# Nanobody interface changes against an eL8-family protein

The target is a ribosomal protein eL8/eL30/eS12/Gadd45 domain-containing protein from Lactobacillaceae, possibly a single domain of it. The site is mostly helical and mixes hydrophobic side chains with amides and positive charges. The binder is a 122-residue nanobody (VHH).

Target sequence: MTPEQQLLNLLGLAQRAGQLVTGEPMVLAAIKAGNIRFLWVANDMGASSKKKLTDKASFYHVPVSTAFNVAELSQATGRQRSALGVSNAGFAKKMQTLLDKMK

Starting binder: EVQLVESGGGLVQPGGSLRLSCAASGFTFEEYQMSWVRQAPGKGLEWVADIWLDGELIYYVDSVKGRFTISRDNAKKSLYLQMNSLRAEDTAVYYCARTVVYSAGGPYFDHRGQGTLVTVSS

Predicted structure:
């Protein structure tokens, strides 16, 4: 199983475990509150929303990945999603480890 | 060939305990997310517990939280479910499943065992 597929599966598990914050307003608020450990932003997300999310994450020192598109994030989590805030440090750590293997 | 063999089911009284085991063969066990899935009489499949490749990330359905503990031993290629404080509604056939998570309608398994029957009755 490739690191990409393992990462998508880990997103699915994080969703089932209630460790993802979804919805742009909720994600932005959670970043500001210090409750996001890692941020997923779809690489085909609208430019305005993508910039808003990535700027907020940068300001609050939240790591960001754009490795997946809306279709992939939506399939992995079972709902239409363009941005996902990971609220759990254990999940975030393993996501970063898998991302490091994708290069 | 992928094989999953469950054991440890039986008849217990409410409040009792059982430990289910699953022996895996024919694949690299430690590379797969695993699950326990159950089917009560006349009902569909219910995802009971999921465990990540390394055993460190776990999900439970709310109805079993605090009573059931999923674990795995990658060296022995085995998956376990410790079931405590059993209730009549836990009566089901329990399956060990190799899970691939994907969209809409929930997780998907590509292989499961034949199941082990757990009956909780007075």
């Amino acid at each position: 199983m490739t690191p990409e597929q393992q990462l998508l599966n880990l997103l699915g598990l994080a969703q089932r475990a209630g460790q993802l914050v979804t919805g742009e307003p909720m994600v932005l608020a959670a970043i500001k509150a210090g409750n996001i450990r890692f941020l997923w932003v779809a690489n085909d997300m609208g430019a305005s929303s993508k910039k808003k999310l990535t700027d907020k994450a940068s300001f609050y020192h939240v790591p960001v990945s754009t490795a997946f598109n809306v279709a992939e994030l939506s399939q992995a989590t079972g709902r239409q999603r363009s941005a996902l805030g990971v609220s759990n440090a254990g999940f975030a750590k393993k996501m970063q480890t898998l991302l490091d293997k994708m290069k | 060939e992928v094989q999953l063999v469950e054991s440890g089911g039986g008849l217990v009284q409410p409040g009792g305990s059982l430990r289910l085991s699953c022996a895996a063969s024919g694949f690299t066990f430690e590379e797969y997310q695993m699950s326990w899935v159950r089917q009560a009489p006349g009902k569909g499949l219910e995802w009971v517990a999921d465990i990540w490749l390394d055993g460190e990330l776990i999900y439970y359905v709310d109805s079993v939280k605090g009573r059931f503990t999923i674990s795995r031993d990658n060296a022995k290629k085995s998956l376990y479910l410790q079931m405590n404080s059993l209730r009549a509604e836990d009566t089901a056939v329990y399956y060990c499943a190799r899970t691939v998570v994907y969209s809409a309608g929930g997780p998907y398994f590509d292989h499961r065992g034949q199941g082990t029957l757990v009956t909780v009755s007075s």

Numbering is sequential along each chain and follows no antibody scheme. All structures and outcomes here come from computation rather than measurement.

In the starting model, binder W52 in CDR2 lies against target Q6, N9, L10, L13 and K94. Nearby acidic binder residues pair with target R16 and K94, while CDR3 reaches target R16 and Q75. Each candidate is made from and compared with the reference, the best design so far.

## CDR2 and CDR3 around target L13, K94 and Q75

Swapped into the starting design, W52K and E56W together severely impair predicted binding. The reference has binder W52 on the target's leucines and binder E56 in a salt bridge with target K94, whereas the candidate has no reliable pose. Adding a positive charge and removing a negative one near that lysine may be unfavorable, but the two effects cannot be separated.

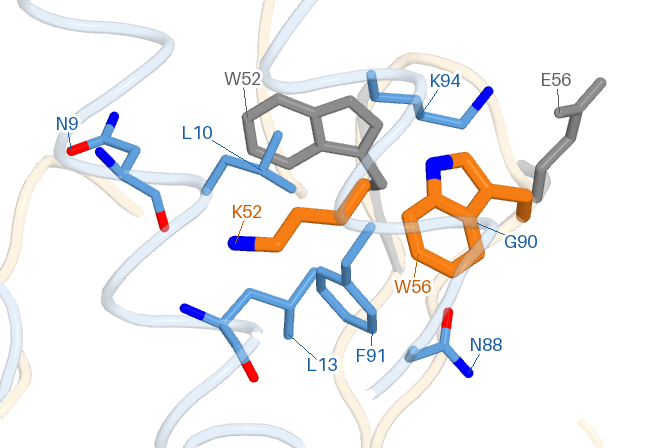
W52K and E56W are laid onto the reference pose near target L10, L13, F91 and K94, with old side chains gray, new ones orange and target residues blue. These views use one predicted model apiece and draw its polar contacts as dashes; only those that persist from model to model count as bonds in the text.

With W52L in place, the binder is expected to bind far worse. The model cannot place this candidate with confidence. Leucine is still hydrophobic, so the loss suggests that spanning the target from Q6 to K94 takes the broad, flat ring of tryptophan.

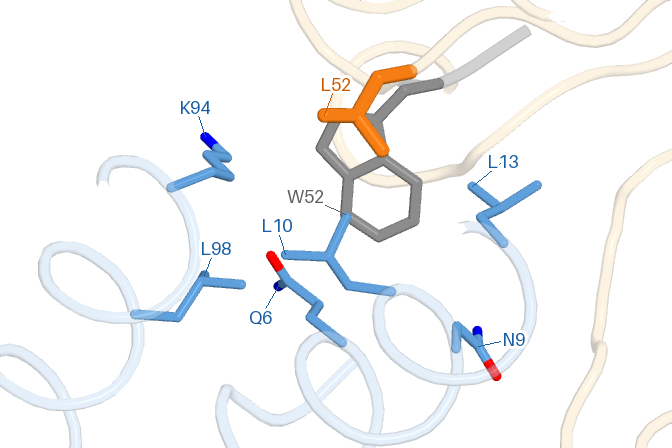
W52L is shown with target Q6, N9, L10, L13, K94 and L98.

Candidate W52F shows a loss in predicted affinity. Phenylalanine keeps an aromatic ring where tryptophan meets target L10 and L13, yet no dependable pose results. The penalty is milder than with leucine, perhaps because a single ring replaces part of the tryptophan surface.

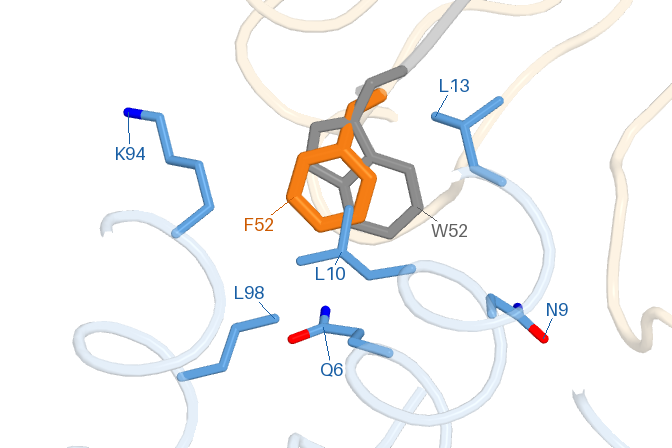
W52F is shown near target N9, L10, L13 and K94.

The pair D54E and P107K sharply lowers computed affinity. In the reference, binder D54 forms a salt bridge with target K94, and binder P107 in CDR3 rests against target R16. Glutamate lengthens the acid and lysine could repel the arginine, but the candidate's placement is uncertain and neither change is tested alone.

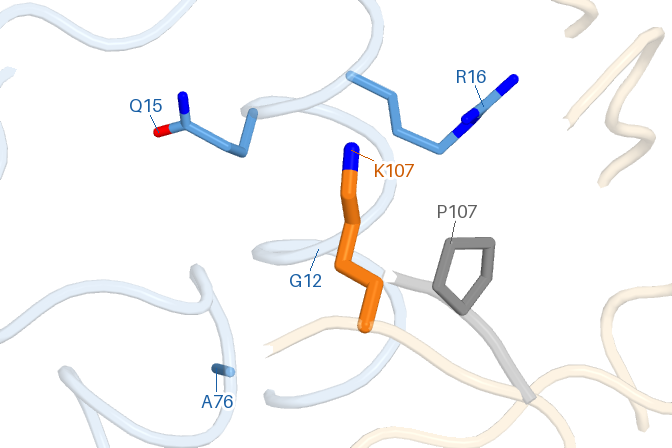
P107K is shown with target G12, Q15, R16 and A76.

For W52Y, the prediction is a probable loss in affinity. Tyrosine offers a ring and a hydroxyl to the target's patch of leucines and amides, but gives no settled pose. All three single replacements of binder W52 are smaller and fare worse, consistent with a need for the full indole ring.

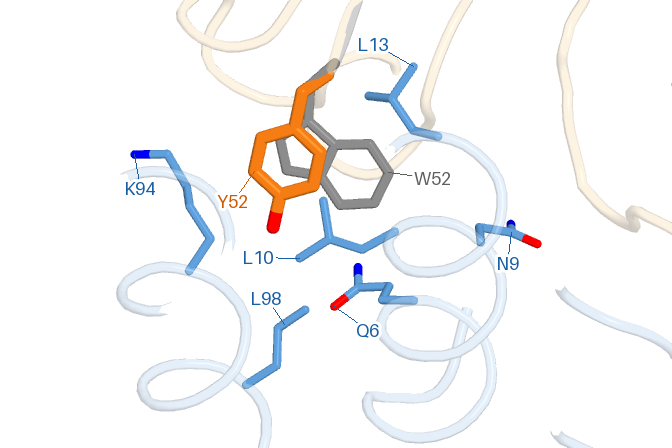
W52Y is shown beside target Q6, N9, L10, L13 and K94.

Introduced into the reference, Y102Q impairs modelled binding. Binder Y102, in CDR3, only grazes target Q75 in the starting model, and the glutamine candidate cannot be positioned reliably. So slight a contact does not explain the loss.

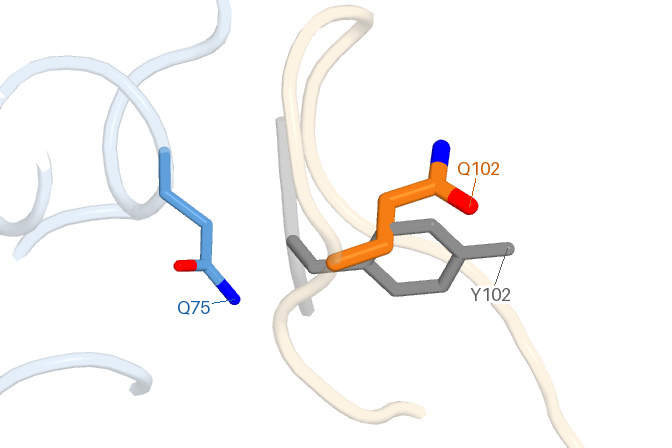
Y102Q is shown with target Q75.

With D54S, the binder is predicted to bind worse. Binder D54 lies against target K94 and pairs with its charge, which the short, neutral serine cannot match. Loss of that salt bridge is a plausible cause, although there is no trustworthy pose to confirm it.

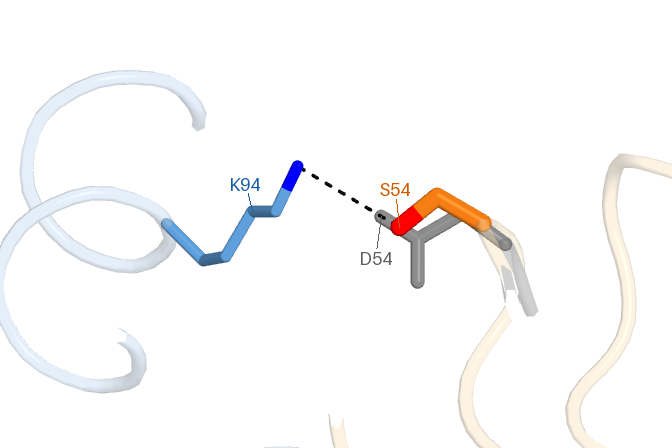
D54S is shown with target K94.

Candidate L57W registers a large loss in computed affinity. Binder L57, in CDR2, fits against target F91 and K94, and the binding geometry becomes uncertain once it is replaced. Tryptophan may be too bulky for the space that leucine fills.

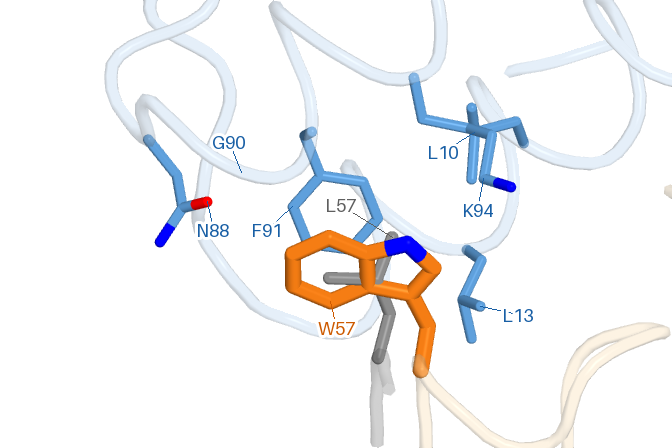
L57W is shown among target L10, L13, G90, F91 and K94.

Together, L57Y and S103Y lower predicted affinity. They replace the binder leucine beside target F91 and a CDR3 serine that contacts target Q75 and shares a backbone hydrogen bond with it. No clear pose emerges, and either new ring could crowd the interface.

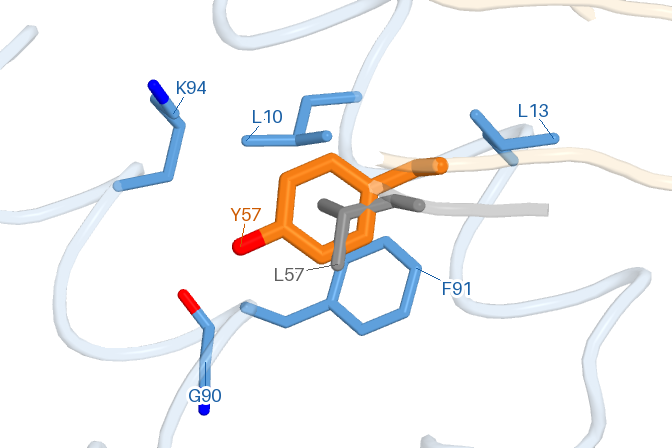
L57Y is shown near target L10, L13, G90, F91 and K94.

For Y59Q with A104Y, the model points to a large loss in affinity. In the reference, binder Y59 lies over target R16 and A17, while binder A104 just brushes target G78. Removing one ring or adding the other could be responsible, and the candidate's unresolved pose leaves this open. The starting design remains the reference.

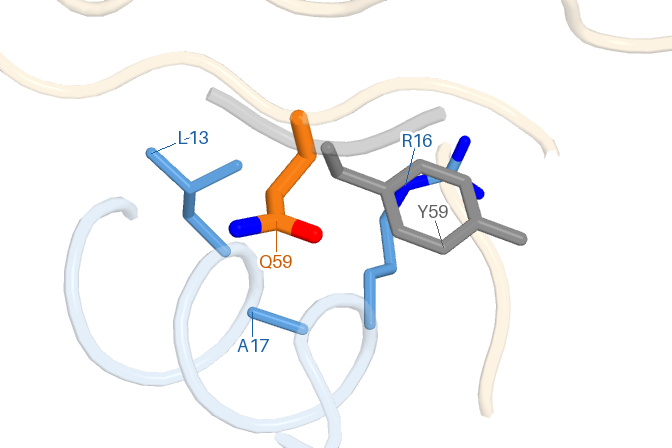
Y59Q is shown with target L13, R16 and A17.

## The helix bearing target N9 and R16

Swapped into the reference, D50E boosts predicted binding. Binder E50, in CDR2, keeps the salt bridge to target R16 and adds packing against target L13, while binder Q33 gains contact with target N9. The extra methylene probably supplies reach and nonpolar surface without sacrificing the charge. D50E is carried forward.

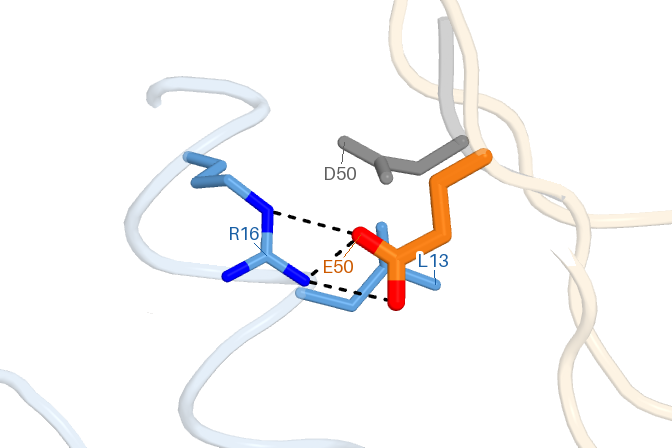
D50E is shown with target L13 and R16.

With G106Q added, the binder is expected to bind better. This CDR3 glycine has no consistent target contact, whereas glutamine forms a hydrogen bond to target R16. Binder A104 and G105 also gain backbone hydrogen bonds with the backbone of target Q75, although binder Q33 loses its contact with target N9. An amide is a good acceptor for arginine and may help settle the loop. The reference now carries D50E and G106Q.

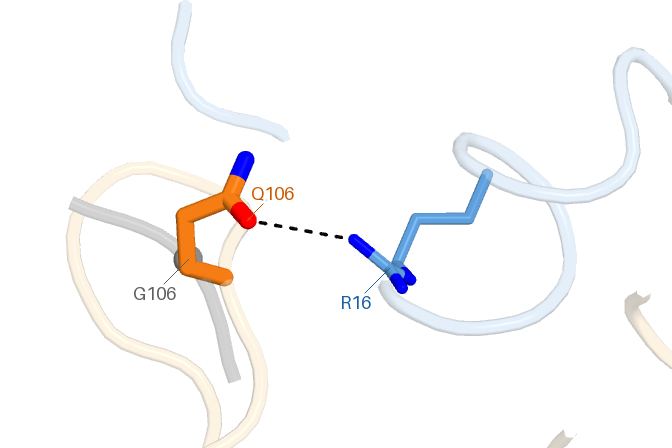
G106Q is shown with target R16.

Candidate V100E gives a loss in modelled affinity. Binder V100, in CDR3, touches target M1 and hydrogen-bonds through its backbone to target N9, but glutamate only skims target Q5 and N9. Binder W52 also loses contact with target L98. New packing of binder Q33 on target N9 and binder W47 on target R16 does not compensate. A charged side chain seems a poor substitute beside methionine, and valine is retained.

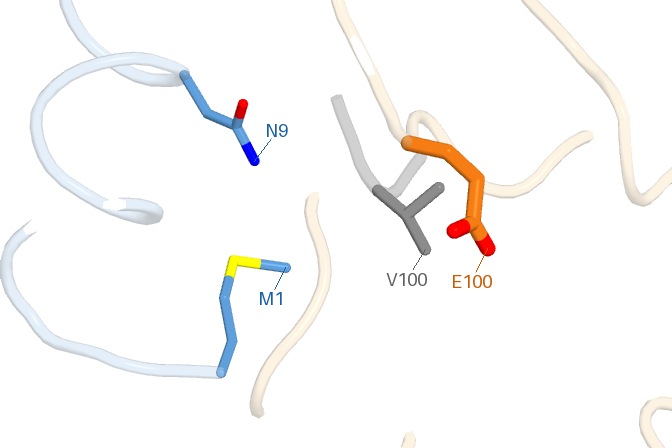
V100E is shown with target M1 and N9.

The combination of Y59W and S103N raises predicted affinity. Binder W59, in CDR2, keeps the tyrosine's packing against target R16 and adds a hydrogen bond to that residue's backbone. Binder position 103 has only marginal contact with target Q75 before and after, while binder Y102 gains contact with target L13. Tryptophan's broad ring and hydrogen-bond donor offer one explanation, but neither change is isolated. Both enter the reference.

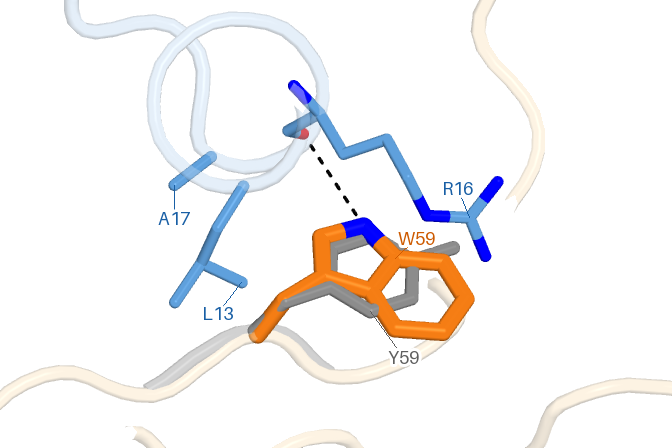
Y59W is shown with target L13, R16 and A17.

## CDR3 between target N9 and A76

For Y102S, the computed result is a probable loss in affinity. In the current reference, binder Y102 lies against target N9, G12, L13, R16 and A76, with a backbone hydrogen bond to target Q75. Serine makes hydrogen bonds to target N9 and R16 but keeps only the N9 packing. Binder Q33 and W47 gain contacts, while binder E50, V100 and A104 lose some. The new polar bonds apparently cannot replace the ring's coverage, and the reference stands.

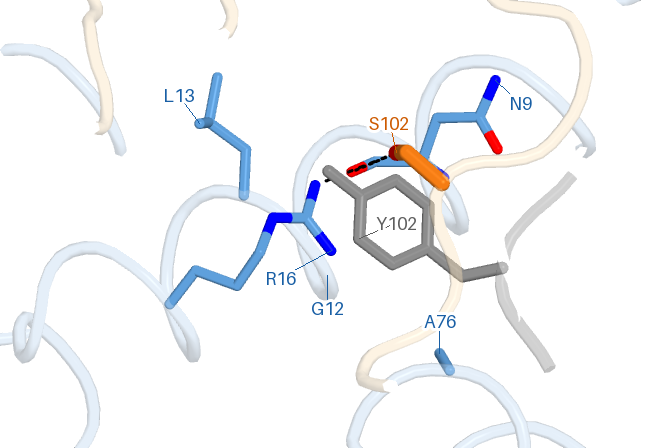
Y102S is shown with target N9, G12, L13, R16 and A76.

Placed in the reference, W59D and Y102Q greatly impair predicted binding. Binder D59 loses the tryptophan's packing and hydrogen bond at target R16 and hardly reaches the surface. Binder Q102 still contacts target N9, G12 and A76 and hydrogen-bonds to R16, but no longer packs against L13 or R16. Binder Q106 also loses its bond to that arginine, although the backbone of binder G105 gains one. Removing two aromatic surfaces likely costs more than the polar groups return, and neither change is kept.

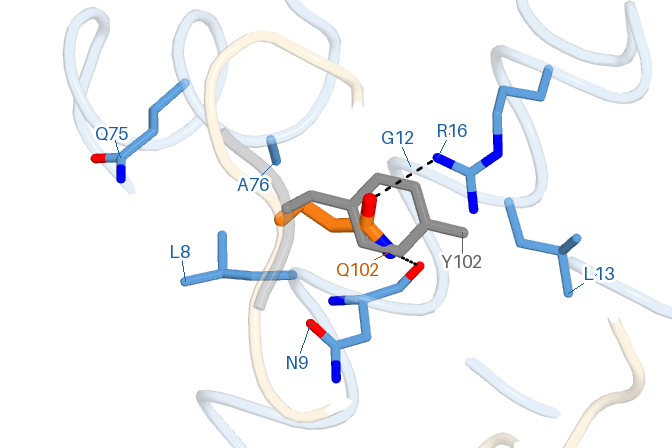
Y102Q is shown among target N9, G12, L13, R16, Q75 and A76.

## The whole interface

The best design carries D50E, Y59W, S103N and G106Q. It has a confidently modelled interface and is predicted to bind far better than the starting design.

Final binder: EVQLVESGGGLVQPGGSLRLSCAASGFTFEEYQMSWVRQAPGKGLEWVAEIWLDGELIWYVDSVKGRFTISRDNAKKSLYLQMNSLRAEDTAVYYCARTVVYNAGQPYFDHRGQGTLVTVSS

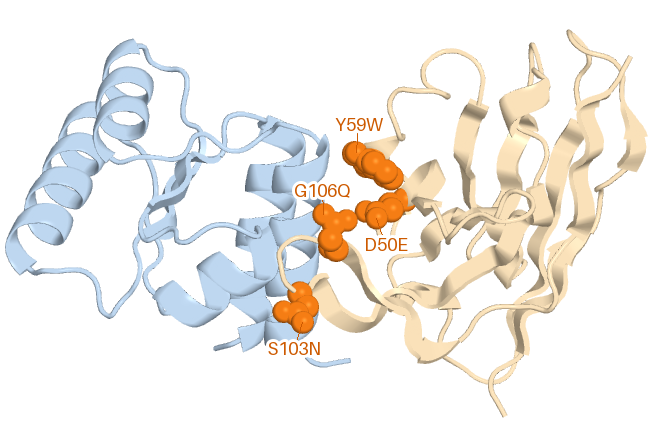
The final complex is shown with the target pale blue, the binder pale orange and the side chains that differ from the start as orange spheres.

The predictions favor a binder that covers the target helix around L13 with aromatic rings, namely tryptophan at binder position 52 and tyrosine at 102. Around target R16, they favor glutamate at binder position 50 and glutamine at 106. Binder W59 and P107 also lie against this arginine, though their positions are tested only in paired changes, as is that of N103.

Target K94 is met by binder D54 and E56, with the clearer evidence for an acid at 54. Moderate hydrophobic side chains suit binder position 57, beside target F91, and position 100, beside target M1. The predictions argue against shrinking W52, replacing Y102 with a smaller polar residue, neutralizing D54, putting a bulky ring at 57 or placing an acid at 100.